Researcher: What is the target, and what is the starting design?

Modeller: The target is a bacterial DUF3791 domain-containing protein; the sequence shown may be only one of its domains.

Target: MKCWSEEQKALTRTIIRNVDIVAFSFSLTGINKGCTLDHLDGRFGYIKLEDALSDCFRVYEYEHDSLQATYETLELLIEDGWKVST

Starting binder: PSEAEIERGTEEFLDGLKDYLSPKEHRQFAQFLGQFTPEMLVMMVRKNEEAFKKTMIEAVKRISNALSDAQIERALGSLIQALTAYIEEELANQ

The binder is a 94-residue minibinder. Its second, third and fourth helices sit against target helices and the loops beside them. In the middle, the binder's Phe32, Phe36 and Met44 pack on the target's Ile21, with Ser25, Phe26 and Leu49 close by. On one side, the binder's Lys47 forms a salt bridge with the target's Asp55, and Met43 packs on Leu53. On the fourth helix, Ala51 packs on the target's Asn18, Thr55 on Asp20 and Ile21, and Arg62 on Val22 and Phe26.

Both structures and outcomes are computed, not measured: each verdict on binding rests on how a structure prediction model rates the interface. Whether any of these designs really binds is unknown.

Researcher: Start with Lys47 on the third helix. Does K47Y bind the target more tightly or more loosely than the parent?

Modeller: More loosely, by prediction, so the parent stays. Lys47 packs on the target's Val19 and pairs with Asp55. Tyr47 has no reliably placed contacts. The likely reason is charge: tyrosine is neutral and cannot replace the salt bridge.

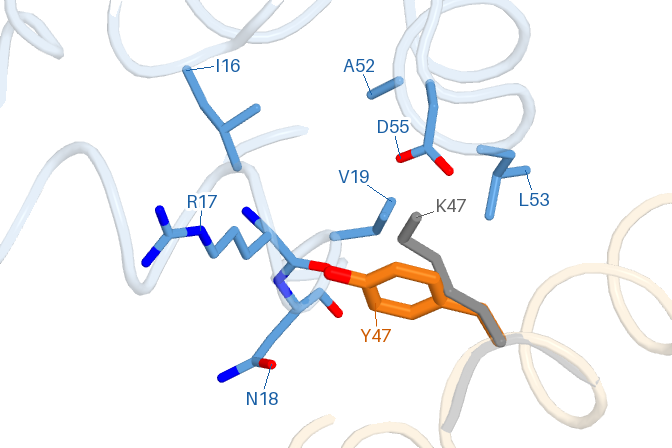
K47Y laid onto the parent's pose, with the old side chain in gray, the new one in orange and the target's Ile16, Arg17, Asn18, Val19, Ala52, Leu53 and Asp55 in blue. In every panel, a dashed line is a polar contact in that particular model; the text follows the consensus of the predictions, so the two can differ.

Researcher: Would K47W, a larger aromatic at the same position, give a better binder than the parent?

Modeller: No, a worse binder is predicted, and the parent is unchanged. Trp47 offers plenty of surface for Val19, but its placement is uncertain too. Like tyrosine, it has no positive charge for the target's Asp55, which probably matters here.

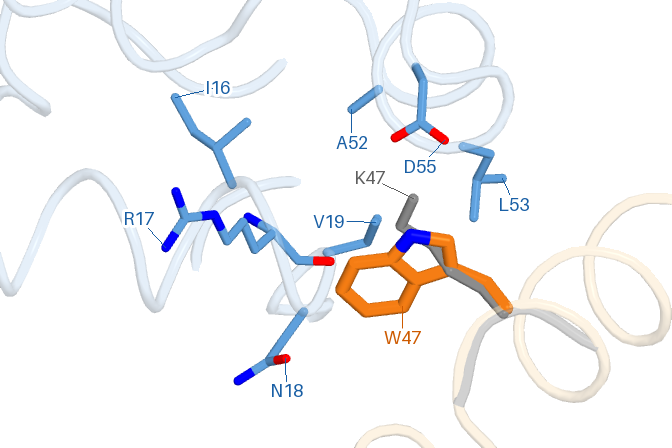
K47W laid onto the parent's pose, near the target's Ile16, Arg17, Asn18, Val19, Ala52, Leu53 and Asp55.

Researcher: Now the fourth helix, where Thr55 packs on the target's Asp20 and Ile21. Would T55S destabilise the complex?

Modeller: No, the complex is predicted to be more stable, and T55S becomes the parent. Ser55 still packs on Ile21 and now hydrogen-bonds to that residue's backbone, though the packing on Asp20 is gone. Serine keeps the hydroxyl in a smaller side chain, which may let it fit closer to the target's backbone.

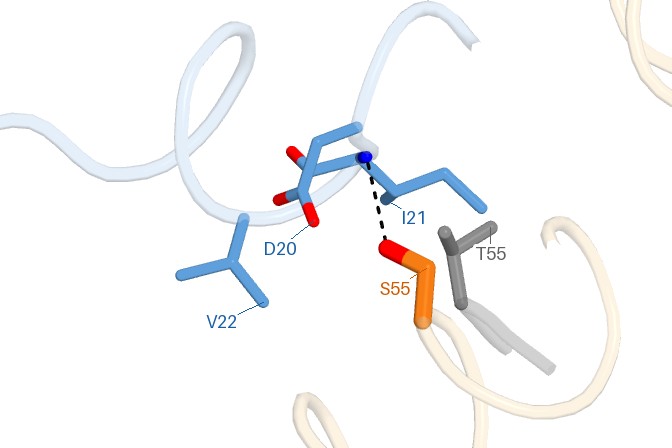
T55S beside the target's Asp20, Ile21 and Val22.

Researcher: Asn48 sits in the loop before that helix. Does N48Y bind more tightly or more loosely than the parent?

Modeller: More loosely, according to the prediction; the parent stays. Asn48 packs on the target's Asn18 and hydrogen-bonds to it. Tyr48 has no dependable pose, so that pairing can't be counted on. A much bulkier side chain may simply not suit this small polar contact.

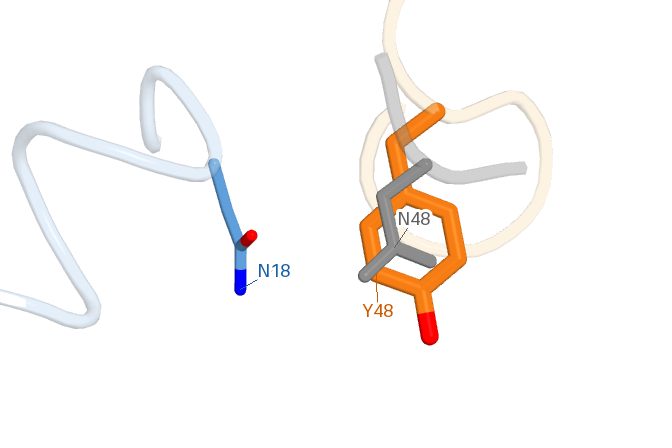
N48Y beside the target's Asn18.

Researcher: Back to position 47, with a polar side chain this time. Would K47Q give a better binder?

Modeller: No, a far worse binder is predicted, and the parent stays. In this parent Lys47 packs on the target's Val19 and Leu53 and pairs with Asp55. Gln47 is polar but neutral, and its position is unsettled. All three replacements at 47 lack the positive charge, and all three are predicted to weaken binding.

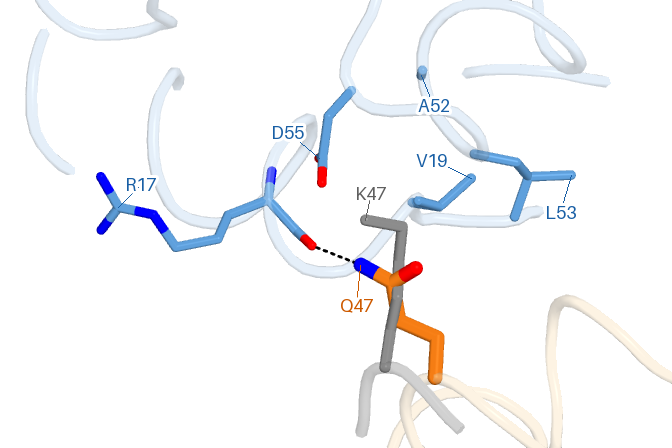
K47Q near the target's Arg17, Val19, Ala52, Leu53 and Asp55.

Researcher: Glu58, on the fourth helix, packs on the target's Val22 but has a like charge, Asp20, close by. Would E58I destabilise the complex?

Modeller: Yes, the complex is predicted to be less stable, so the parent stays. The change removes the like charges and puts a greasy side chain near Val22, yet Ile58 isn't confidently placed. The contacts don't explain the loss; they show only that relieving this repulsion isn't enough to improve the prediction.

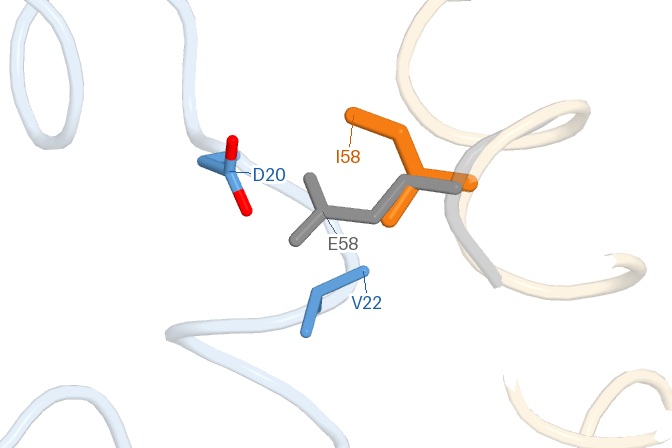
E58I near the target's Asp20 and Val22.

Researcher: Met43, on the third helix, packs on the target's Leu53. Does M43R bind more tightly or more loosely than the parent?

Modeller: Far more tightly, by prediction, and the parent now carries M43R along with T55S. Arg43 keeps the packing on Leu53 and adds a salt bridge with the target's Glu50 and a hydrogen bond to Ser54. The gain plausibly comes from a positive charge meeting an acidic residue, with no loss of the greasy contact.

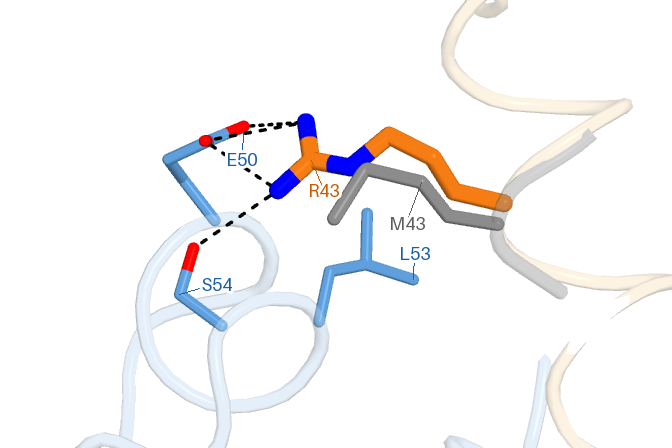
M43R beside the target's Glu50, Leu53 and Ser54.

Researcher: Ala59 is a small residue on the fourth helix, packed on the target's Phe26. Would A59N give a better binder?

Modeller: No, a far worse one is predicted, and the parent stays. Asn59 has no trustworthy pose, so the contact with Phe26 is in doubt. That alone doesn't account for so large a drop.

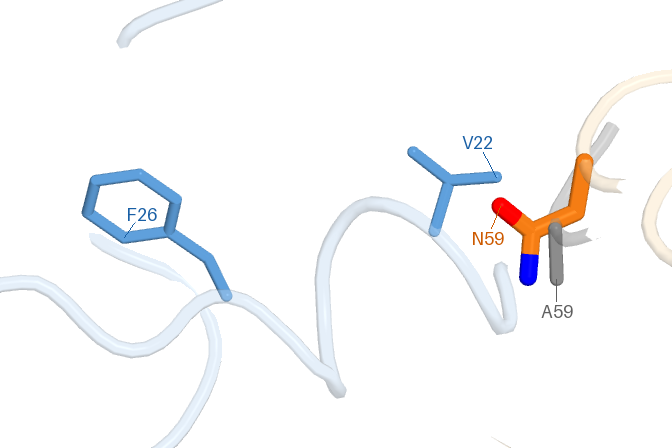
A59N near the target's Val22 and Phe26.

Researcher: Further along that helix, Arg62 also packs on Phe26. Would R62H destabilise the complex?

Modeller: Yes, strongly, by prediction; the parent stays. His62 itself still packs on Phe26, so the local contact doesn't explain the result. Other contacts shift: the binder's Phe36 loses Ser25, Asn48 loses its packing on Asn18, and Ser55 loses a hydrogen bond to the backbone of Val22. Gln35 gains one to Asn32. Those losses may contribute.

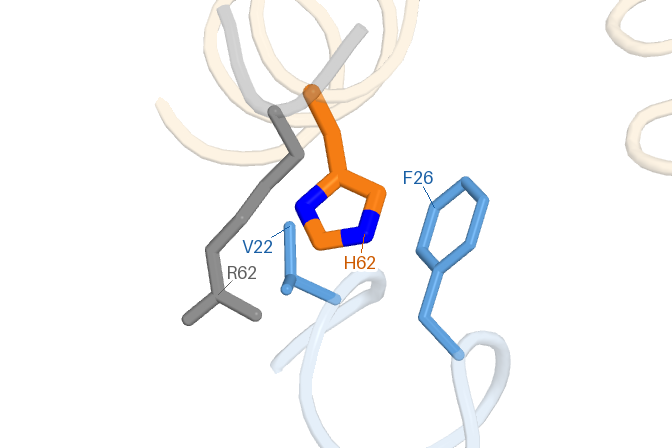
R62H beside the target's Val22 and Phe26.

Researcher: Next, two changes together on the fourth helix: F52Y/E58Q. Phe52 has no steady target contact in the parent, and Glu58 packs on Val22. Does the pair bind more tightly or more loosely?

Modeller: Far more loosely, the prediction says, so the parent stays. Tyr52 picks up packing on the target's Ile21, while Gln58 makes only slight contact with Val22. The weakened Val22 contact may play a part, but the two changes aren't tested separately, so neither can be blamed.

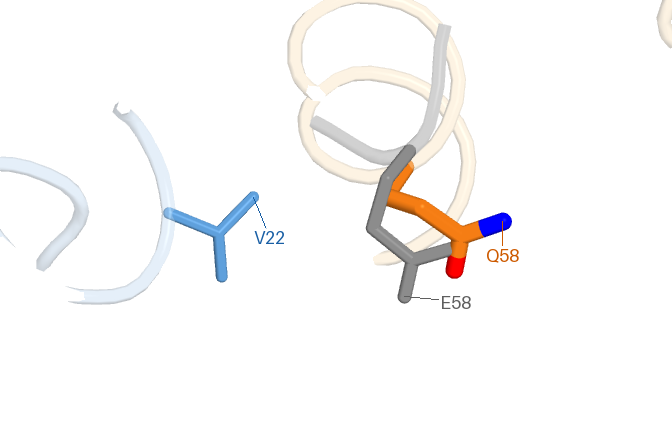
E58Q, one of the two changes, beside the target's Val22.

Researcher: Ala51, at the start of the fourth helix, packs on the target's Asn18. Would A51F give a better binder than the parent?

Modeller: No, an equivalent binder is predicted, and the parent stays. Phe51 reaches further, packing on the target's Thr14, Asn18 and Asp20. Those neighbours are all polar, which may be why the extra aromatic surface earns so little.

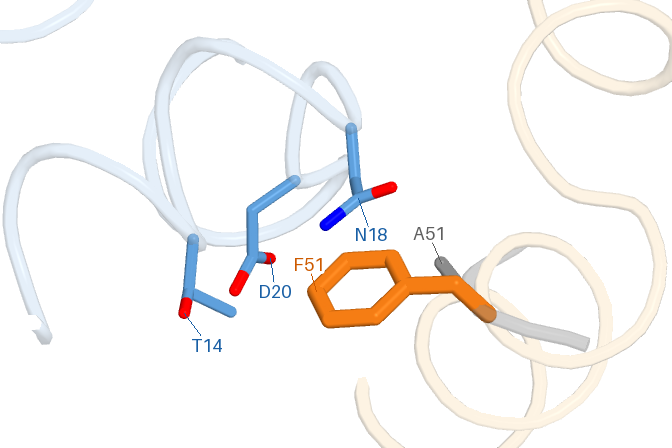
A51F among the target's Thr14, Asn18 and Asp20.

Researcher: Phe36, in the loop after the second helix, packs on Ser25. Would F36Y, which adds a hydroxyl, destabilise the complex?

Modeller: Yes, the complex is predicted to be less stable; the parent stays. Tyr36 does gain a hydrogen bond to the target's Ser25 and packing on Leu49. Elsewhere, though, the binder's Met44 loses Leu49 and Asn48 loses its hydrogen bond to Asn18. The new contact may cost more than it brings.

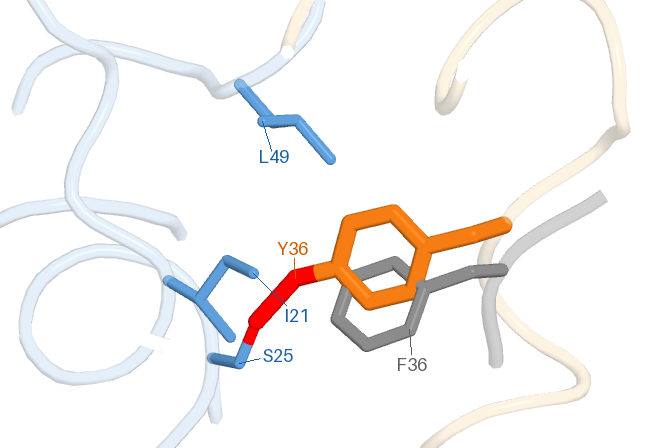
F36Y beside the target's Ile21, Ser25 and Leu49.

Researcher: What about trimming Arg43? Does R43A bind more tightly or more loosely than the parent?

Modeller: Far more loosely, by prediction, and the parent stays. Ala43 still packs on the target's Leu53, but the salt bridge with Glu50 and the hydrogen bond to Ser54 are gone. That fits the earlier M43R trial: the polar contacts, more than the packing, seem to carry this position.

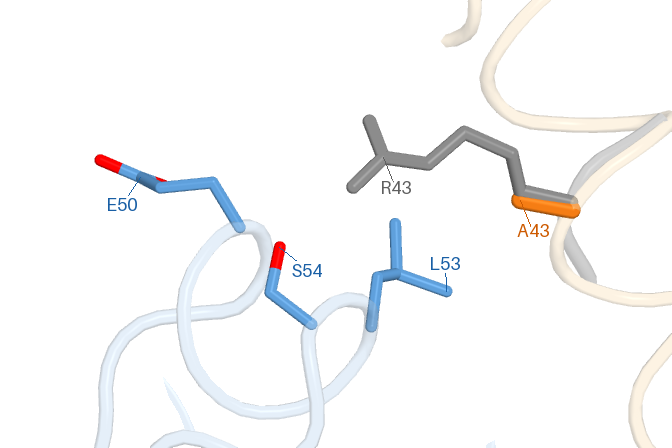
R43A beside the target's Glu50, Leu53 and Ser54.

Researcher: Another pair: M40A/R62W. Met40 packs on the target's Leu49 and Arg62 on Phe26. Would it give a better binder?

Modeller: No, a far worse binder is predicted; the parent stays. Neither Ala40 nor Trp62 is placed with confidence. Alanine is much smaller than methionine and may leave Leu49 less covered, but the trial can't divide the loss between the two changes.

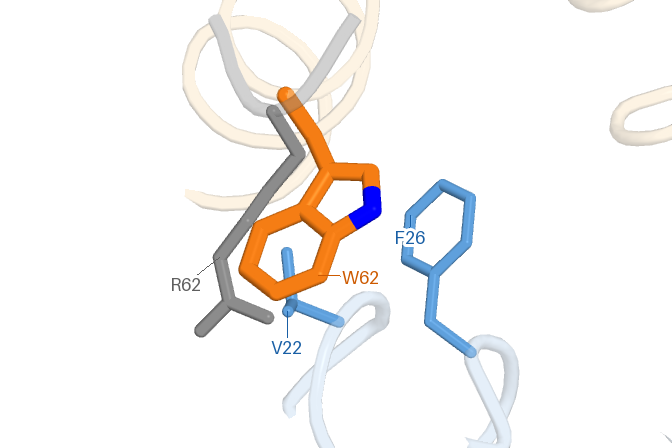
R62W, one of the two changes, near the target's Val22 and Phe26.

Researcher: Now A51F again, joined by a change on the second helix: F32M/A51F. Phe32 packs on the target's Ile21, Ser25 and Phe26. Would the pair destabilise the complex?

Modeller: No, the complex is predicted to be far more stable, and both changes join the parent. Met32 touches the same three residues as Phe32, and Phe51 again packs on Thr14, Asn18 and Asp20. Since A51F alone is predicted to be neutral in this same parent, F32M seems to make the difference, perhaps because methionine is more flexible. F32M isn't tried alone, so it may depend on Phe51.

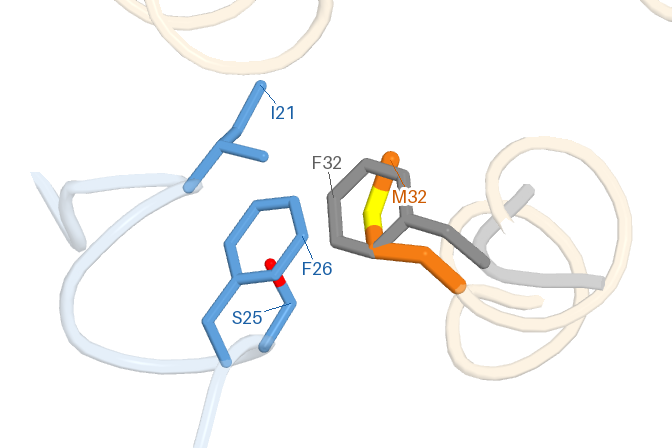
F32M, one of the two changes, beside the target's Ile21, Ser25 and Phe26.

Researcher: With that new parent, does R62H bind more tightly or more loosely?

Modeller: Neither; it is predicted to bind about as well, and the parent stays. His62 keeps the packing on Phe26, and the binder's Ala59 gains contact with Ile21. The same change looks very costly in the earlier parent, so its effect depends on the surrounding design, and the contacts don't show why.

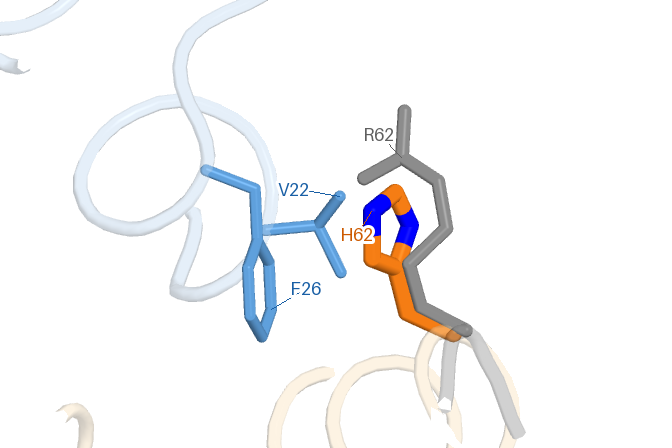
R62H in the newer parent, beside the target's Val22 and Phe26.

Researcher: And position 59 again, where Ala59 now makes only marginal contact with the target. Would A59E give a better binder?

Modeller: No, an equivalent one is predicted, so the parent stays. Glu59 packs on the target's Val22, but the binder's Met32 loses Ile21 and Phe26. Gains and losses may roughly cancel.

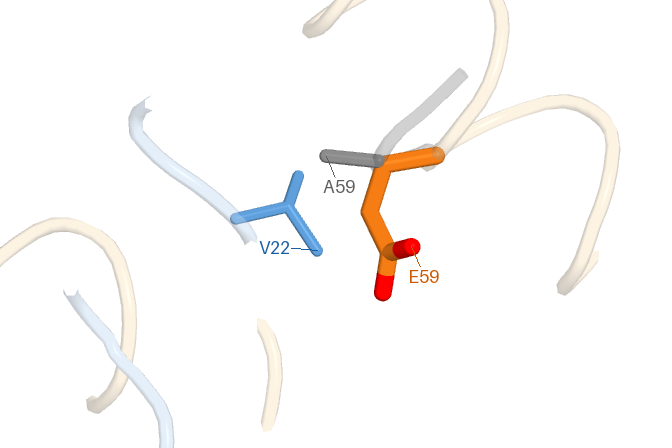
A59E beside the target's Val22, with the old binder laid onto the new pose.

Researcher: So which design is the overall best?

Modeller: The parent from the F32M/A51F trial, carrying F32M, M43R, A51F and T55S. It is predicted to bind far better than the starting design.

Final binder: PSEAEIERGTEEFLDGLKDYLSPKEHRQFAQMLGQFTPEMLVRMVRKNEEFFKKSMIEAVKRISNALSDAQIERALGSLIQALTAYIEEELANQ

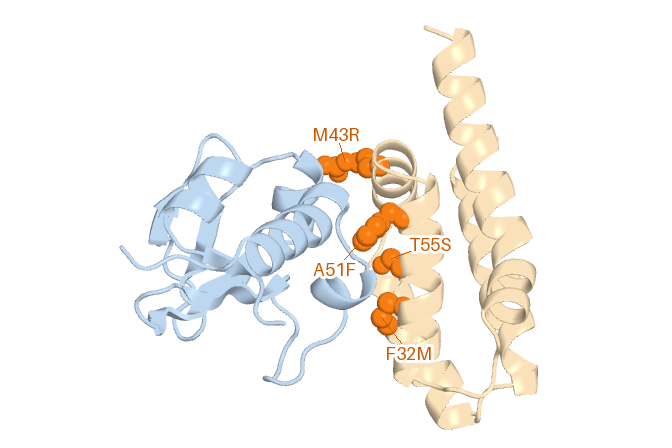
The whole final complex, target in pale blue and binder in pale orange, with the side chains that differ from the start as orange spheres.

Researcher: What does this target want from a binder?

Modeller: The predictions favor positive charge facing the target's acidic residues: lysine at 47 for Asp55, and arginine at 43 for Glu50 and Ser54. Neutral replacements at either position are predicted to cost binding. They favor greasy side chains over Ile21, Ser25, Phe26 and Leu49, with methionine at 32, at least alongside Phe51, and phenylalanine rather than tyrosine at 36. Met40 probably belongs in that group, though it is tested only in a pair. Small polar side chains suit the edge: asparagine at 48 for Asn18, and serine at 55 for the backbone of Ile21.

Avoid replacing Glu58 just to relieve its repulsion with Asp20; isoleucine there is predicted to hurt, and glutamine is tested only with F52Y. Treat 59 and 62 cautiously, since the verdicts there vary with the side chain or the parent. And don't judge a change by its new contacts alone: F36Y gains some and is still predicted to bind worse.